# Shaping a nanobody against fungal glutaredoxin-5

The target is a fungal mitochondrial monothiol glutaredoxin-5, from a family involved in iron-sulfur cluster transfer.

Target sequence: MAFFPLLRPAVRSTAHALRPIFASQFQSRLLSTEIRTAIDKAVASAPVVLFMKGTPETPQCGFSRASIQILGLQGVDPTKFTAFNVLEDPELRQGIKEYSDWPTIPQLYLDKEFIGGCDILMSMHQNGELAKLLETKGVLVSRESETEK

Starting nanobody: DVQLVESGGGLVQPGGSLRLSCAASGRTFSTLEMGWFRQAPGKAREFVVAIDTDGDSEDAVSLEGRFTISRDNAKNTVYLQINSLRPEDTAVYYCASRPPDNPENIFGPSGFDYWGQGTLVTVSS

Backbone model:
């Protein structure tokens, strides 16, 4: 229940979704039920989920690169982290923007809750709020693991 | 190398709108991320908005969505639409570019490699 189509006035998702949605509307209901279900599963696949352009090893835009670097600097446990490359799936790219009511990529989810895009992550990183949140959620690499040999 | 030339600055009244242009030449424009910065007298150059190679953008949260970036790859041009102009928007506006793999300070001046000369926007009644 993280999706309210009528509450996305900041993105007339219509402006960007018009082409894919209208172009595929004859044959596909993916924008209503199937896409929402797939995104629900994706955000639930790990405690920390990043929708990004490219992969963590090869980010394809500066915003996605900065976001993955921030998560790495914070020490997010790689076993609790999953990234989805929206460039491989145009329906996912458009759908995740509608799902979060947020018009840009990347997007960070923590325990299924949308946290923000690159600008918000950078702000939270710089003011210490991101570190506190990630520690509270127990998604950081443990100190015991760091002291192993 | 990339050469960037801004235009469209001038004197406008509060509440008005203005569209700045940035013409790019040199490297292939479609492979560059583009941004706008501004600098008021006596202040540091501050981030306004940036756009990646496929059209997604990020803006400074403090600017309340009044600044919209767009790009026209066919004309090698980036635009800044400024709405609801206020006196505090008075500044020199700079166009800047970076390749997508630039590693640092993506919202700061050090994250951008090439800069235009700037165009002055003055908001006064």
């Amino acid at each position: 229940m993280a999706f309210f189509p009528l509450l996305r006035p900041a993105v007339r998702s219509t402006a960007h979704a018009l082409r894919p949605i209208f172009a595929s509307q004859f044959q596909s209901r993916l924008l209503s039920t199937e896409i929402r279900t797939a995104i629900d599963k994706a955000v639930a696949s790990a405690p920390v989920v990043l929708f990004m352009k490219g992969t963590p090893e090869t980010p394809q835009c500066g915003f996605s690169r900065a976001s993955i670097q921030i998560l790495g600097l914070q020490g997010v446990d790689p076993t609790k982290f999953t990234a989805f490359n929206v460039l491989e799936d145009p329906e996912l790219r458009q759908g995740i923007k509608e799902y979060s009511d947020w018009p840009t990529i990347p997007q960070l989810y923590l325990d299924k809750e949308f946290i923000g895009g690159c600008d918000i992550l950078m702000s939270m990183h710089q003011n210490g709020e991101l570190a506190k949140l990630l520690e509270t959620k127990g998604v950081l690499v443990s100190r015991e693991s760091e002291t192993e040999k | 190398d990339v050469q960037l030339v801004e235009s469209g600055g001038g004197l406008v009244q509060p509440g008005g709108s203005l569209r700045l242009s940035c013409a790019a030449s040199g490297r292939t424009f479609s492979t560059l991320e583009m941004g706008w910065f501004r600098q008021a007298p006596g202040k540091a150059r501050e981030f306004v908005v940036a756009i990646d190679t496929d059209g997604d953008s990020e803006d400074a949260v403090s600017l309340e969505g009044r600044f919209t970036i767009s790009r026209d790859n066919a004309k090698n041009t980036v635009y800044l639409q400024i709405n609801s102009l206020r006196p505090e928007d008075t500044a020199v506006y700079y166009c800047a570019s970076r390749p997508p793999d630039n590693p640092e300070n993506i919202f700061g001046p050090s994250g951008f490699d090439y800069w235009g000369q700037g165009t002055l926007v003055t908001v006064s009644s």

The site spans helices and loops. On the target, Lys53, Arg93 and Lys97 offer positive charge, Cys61, Phe63, Ala66, Cys118 and Met122 offer nonpolar surface, and Arg65 and Asp119 add further charges. All structures and outcomes here are computed, so any statement about binding is a prediction with no measurement behind it.

Numbering runs sequentially along each chain, without an antibody scheme. Every change is in the nanobody, and each variant is compared with the parent, the best design up to that point.

## 1. P103A

What happens if CDR3 gives up a rigid proline for alanine? The binder's Pro103 only grazes the target's Arg65 and Gln69. The predicted effect is neutral, and the parent stays. Alanine rests against target Arg65 and Ala66, so the ring seems dispensable.

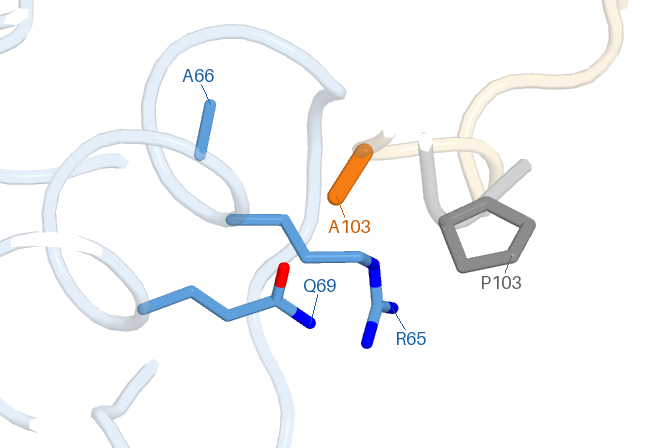
P103A near target Arg65, Ala66 and Gln69, with the old side chain gray, the new one orange and target residues blue. The close-ups each come from a single predicted structure, whose polar contacts are dashed; the description keeps to bonds found in a majority of the models.

## 2. D101N

Does it matter whether CDR3's Asp101, which brushes target Arg65, is an acid or an amide? The predicted effect is negligible. Asn101 makes a backbone hydrogen bond to Arg65, and the binder's Pro103 settles against target Gly62, but these contacts bring no net gain.

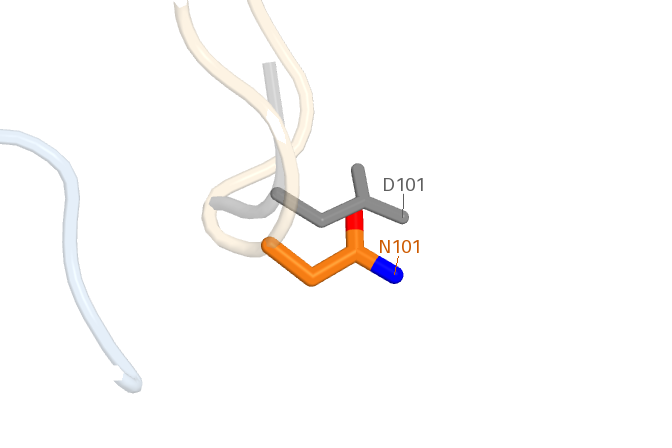
D101N, with the old binder laid onto the new pose.

## 3. D56G

Asp56 in CDR2 forms salt bridges with target Lys53, Arg93 and Lys97, so what follows when glycine replaces it? The predicted effect is strongly negative. No reliable binding pose emerges, probably because those charge pairs are lost and the loop becomes more flexible.

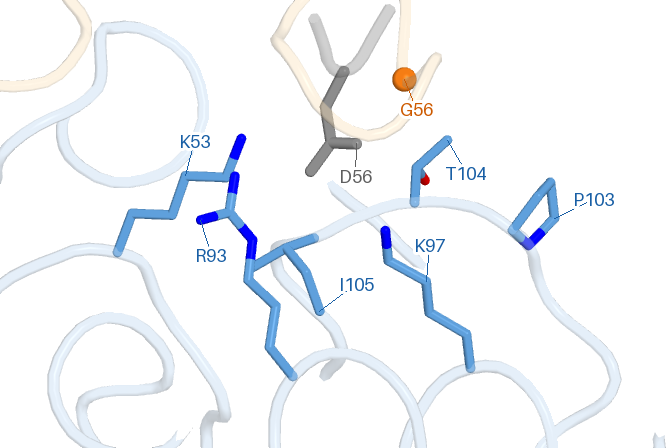
D56G with target Lys53, Arg93, Lys97 and Thr104.

## 4. D56N

Can asparagine, almost the same shape as Asp56, serve those three basic residues? Here the predicted effect is negative, though less so than with glycine. The pose is again uncertain, suggesting that a neutral amide cannot stand in for the charge.

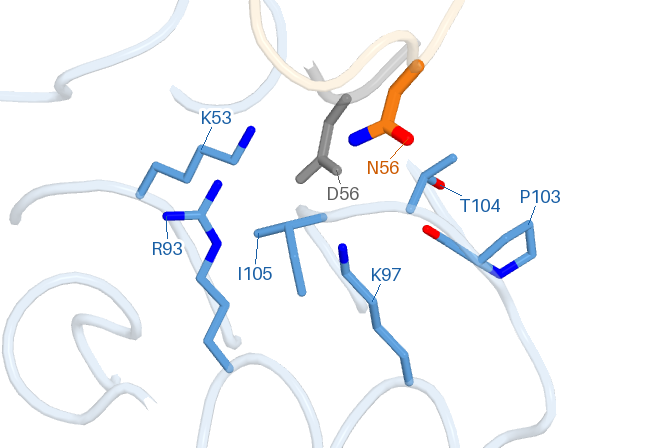
D56N with target Lys53, Arg93 and Lys97.

## 5. A50I

Ala50 in CDR2 lies against target Phe63. How does a larger hydrophobic side chain fare there? The change has a negative predicted effect. The complex cannot be modelled with confidence, and branched isoleucine may simply need more room than the aromatic ring leaves.

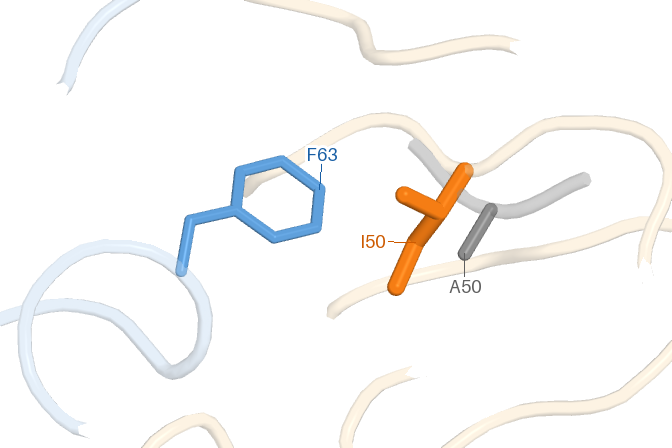
A50I beside target Phe63.

## 6. D52F

What if CDR2's Asp52, salt-bridged to target Lys53, becomes aromatic? The predicted effect is sharply negative, and no dependable pose is found. Phenylalanine cannot form the salt bridge, and its bulk may also crowd the interface.

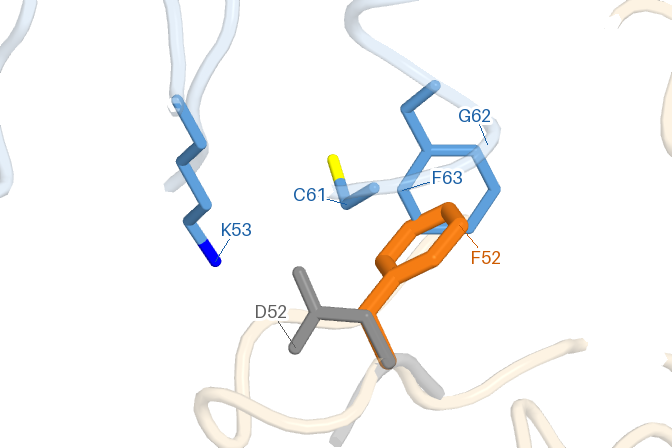
D52F laid onto the earlier design's pose, with target Lys53, Cys61, Gly62 and Phe63.

## 7. D56M

Could a long, flexible methionine take Asp56's place among target Lys53, Arg93 and Lys97? The predicted effect is negative, with no settled pose. Glycine, asparagine and methionine differ widely but are all uncharged, which points to charge as what this position supplies.

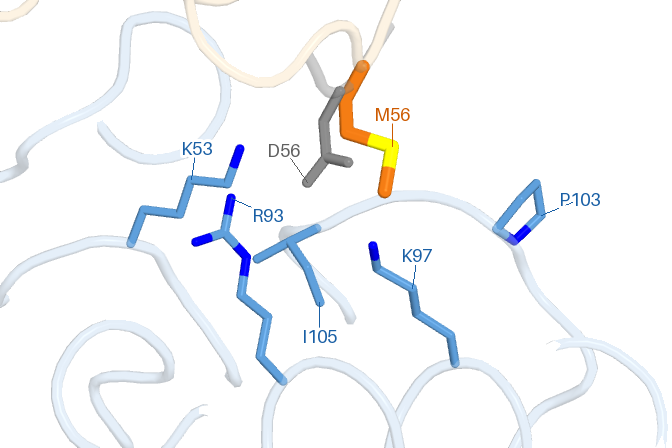
D56M with target Lys53, Arg93 and Lys97.

## 8. D52N

How does asparagine do in place of Asp52, the partner of target Lys53? A negative effect is predicted, milder than with phenylalanine. The binder's placement is uncertain even with the shape preserved, so the carboxylate itself probably matters.

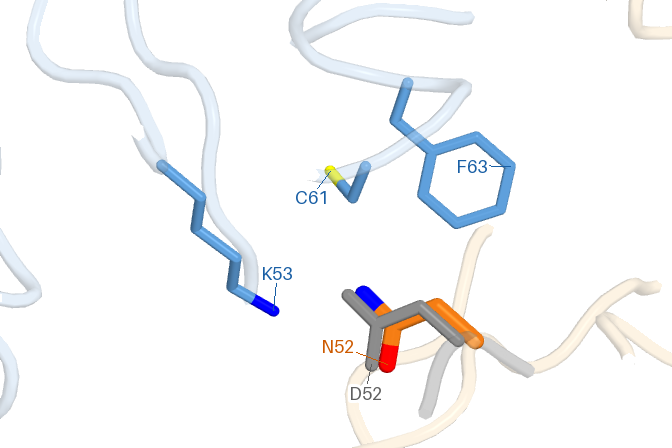
D52N with target Lys53, Cys61 and Phe63.

## 9. I106V

Ile106 in CDR3 covers target Gly62, Phe63 and Ala66, so what does trimming one carbon do? The predicted effect is neutral. Valine reaches the same three residues, and either branched hydrophobic side chain appears adequate.

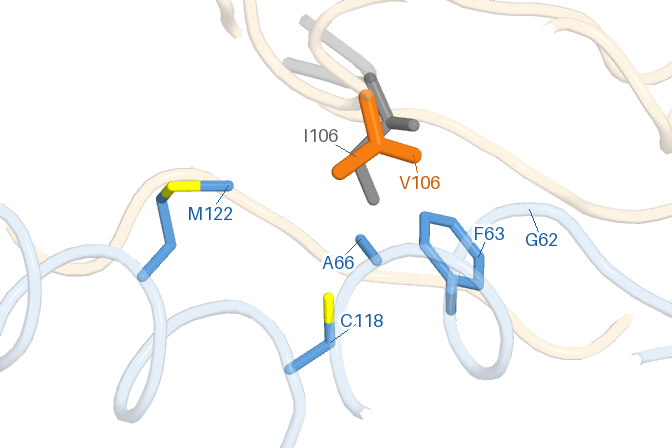
I106V with target Gly62, Phe63, Ala66, Cys118 and Met122.

## 10. N102W

What does tryptophan bring in place of CDR3's Asn102, which just skims target Arg65? Its predicted effect is negligible. The indole lies against target Cys61, Gly62 and Arg65, a reminder that more contact need not mean tighter predicted binding.

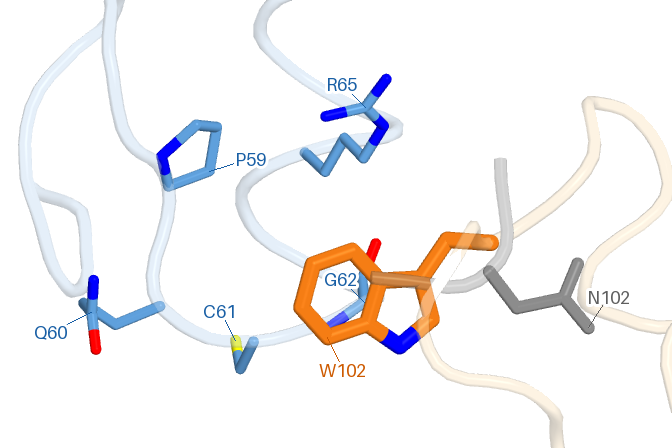
N102W with target Gln60, Cys61, Gly62 and Arg65.

## 11. N102T

And if a small threonine replaces Asn102, with its light touch on Arg65? Again the predicted effect is neutral. Threonine makes no lasting contact with the target, so this position seems to contribute little whatever its size.

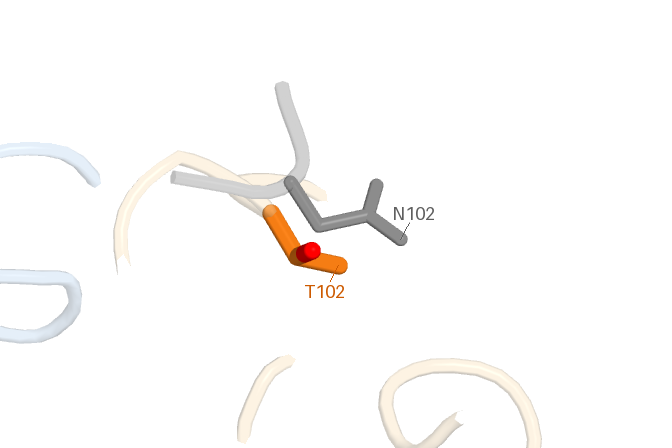
Close-up of N102T.

## 12. S110E

Ser110 in CDR3 has no persistent contact with the target. What does a glutamate do there? The predicted effect is positive, and this variant becomes the parent. Glu110 makes no persistent contact either, so the contacts do not explain the gain. Long-range attraction to the basic site or an influence on loop shape is possible.

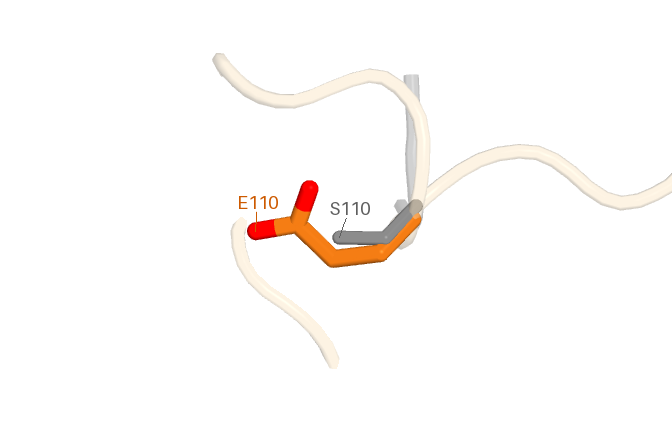
Close-up of S110E.

## 13. D54E

CDR2's Asp54 sits against target Lys53 and forms salt bridges with it and Arg93. What happens when the acid grows by one carbon? The predicted effect is strongly negative, and no trustworthy pose results. Since the charge is unchanged, the carboxylate's position or aspartate's fit in the loop is probably what counts.

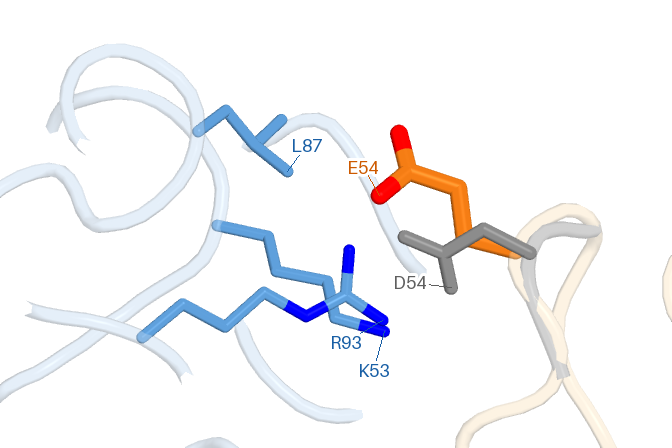
D54E laid onto the earlier design's pose, with target Lys53, Leu87 and Arg93.

## 14. S57Q

How does glutamine compare with CDR2's Ser57, which lightly touches target Phe63 and Thr104? The predicted effect comes out negative. Glutamine only grazes Thr104, and losing so faint a contact with Phe63 hardly explains the result. A small residue may suit the loop better.

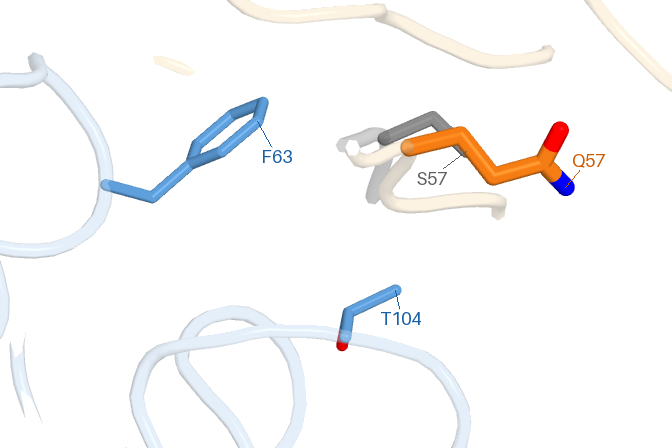
S57Q with target Phe63 and Thr104.

## 15. E33D

Glu33 in CDR1 hydrogen-bonds to the backbone of target Gly62, so what does a shorter acid do? The predicted effect is large and negative. The model finds no convincing pose, plausibly because aspartate cannot reach that backbone.

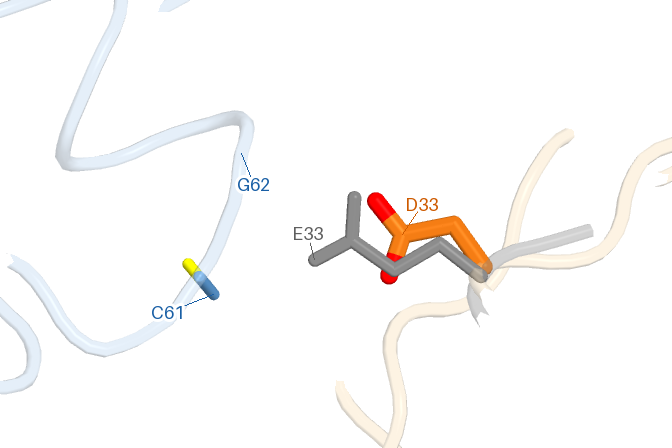
E33D with target Cys61 and Gly62.

## 16. I51Q

What comes of putting polar glutamine at CDR2's Ile51, which is barely within reach of target Phe63? The predicted effect is strongly positive, and the new parent carries both Gln51 and Glu110. Glutamine still only brushes Phe63, but the binder's Glu33 now packs against target Cys61, and its Asp54 against target Arg93. The benefit may be indirect, through better seating of the contacting loops.

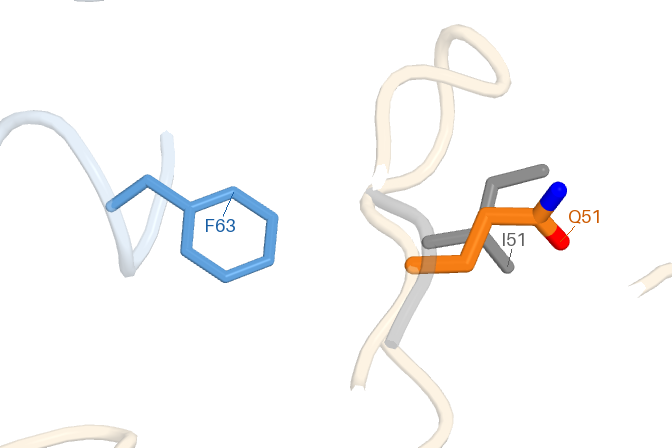
I51Q near target Phe63.

## 17. G108A

Does it matter if CDR3's Gly108, which makes no regular target contact, gains a methyl group? The predicted effect is neutral, so the parent is kept. Alanine also stays clear of the target. The binder's Pro100 gains a backbone hydrogen bond to target Arg65 and its Phe107 meets target Phe63, without net benefit.

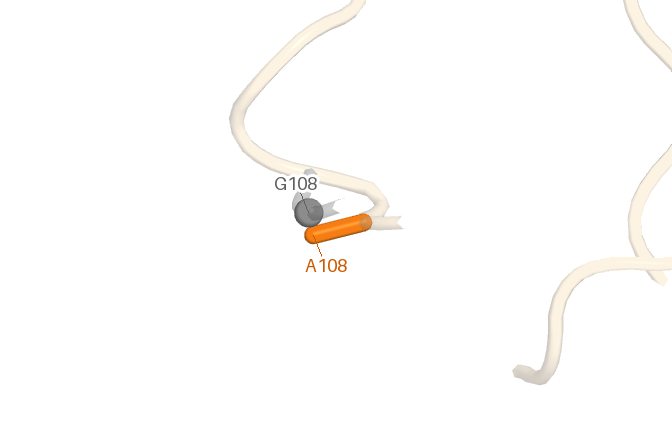
Close-up of G108A.

## 18. R98M

Arg98 in CDR3 lies near target Arg65, positive charge beside positive charge. What does neutral methionine do here? The predicted effect is heavily negative. Met98 has no steady contact with the target, and the contacts do not account for the loss. Arginine may support CDR3 from within the binder, outweighing any repulsion.

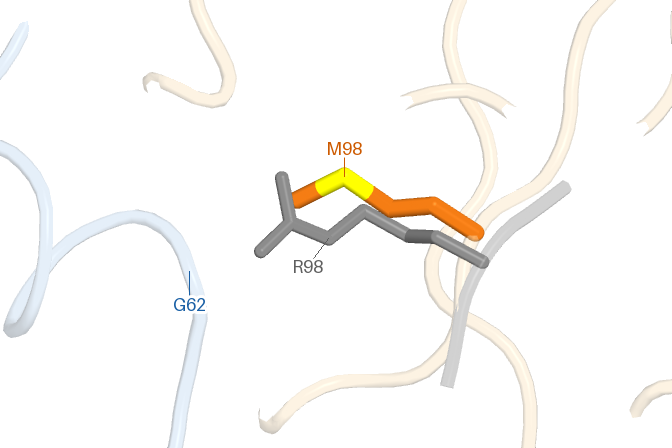
R98M with target Gly62.

## What this target wants

The best design carries I51Q and S110E. It is predicted to bind far better than the starting nanobody, with moderate confidence in the modelled interface.

Final sequence: DVQLVESGGGLVQPGGSLRLSCAASGRTFSTLEMGWFRQAPGKAREFVVAQDTDGDSEDAVSLEGRFTISRDNAKNTVYLQINSLRPEDTAVYYCASRPPDNPENIFGPEGFDYWGQGTLVTVSS

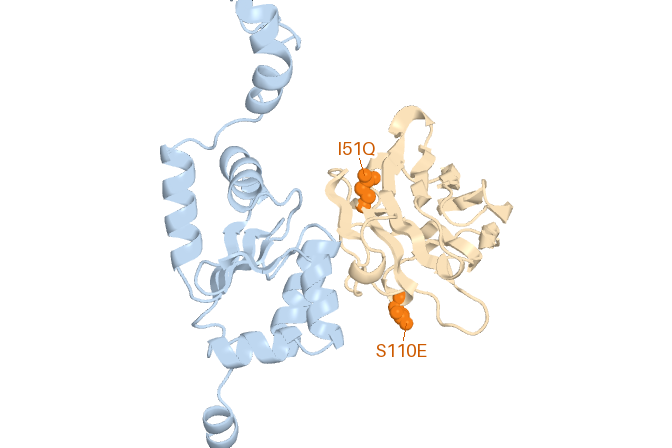
The final complex, with the target pale blue, the binder pale orange and the side chains that differ from the start as orange spheres.

Above all, the predictions favor precisely placed acids. In the final model, the binder's Asp52, Asp54 and Asp56 all pair with target Lys53, while Asp54 also engages Arg93 and Asp56 engages Lys97. The binder's Glu33 reaches the backbone of target Gly62. Neutralizing Asp52 or Asp56, lengthening Asp54 and shortening Glu33 are all disfavored.

The nonpolar surface is met by a small residue at binder position 50, against target Phe63, and by isoleucine or valine at 106. The binder's Phe107 covers target Ala66, Cys118 and Met122, though no variant tests it. Also untested are its Glu58, which hydrogen-bonds to target Thr104, and its framework Val61, which rests against target Asp119, Ile120 and Ser123.

Around this core, the predictions favor Gln51 and Glu110 in the binder, although neither makes substantial contact, and they favor keeping Ser57 and Arg98. Binder positions 101 to 103 and 108 tolerate the changes tried, but extra contacts near target Arg65 bring no predicted gain.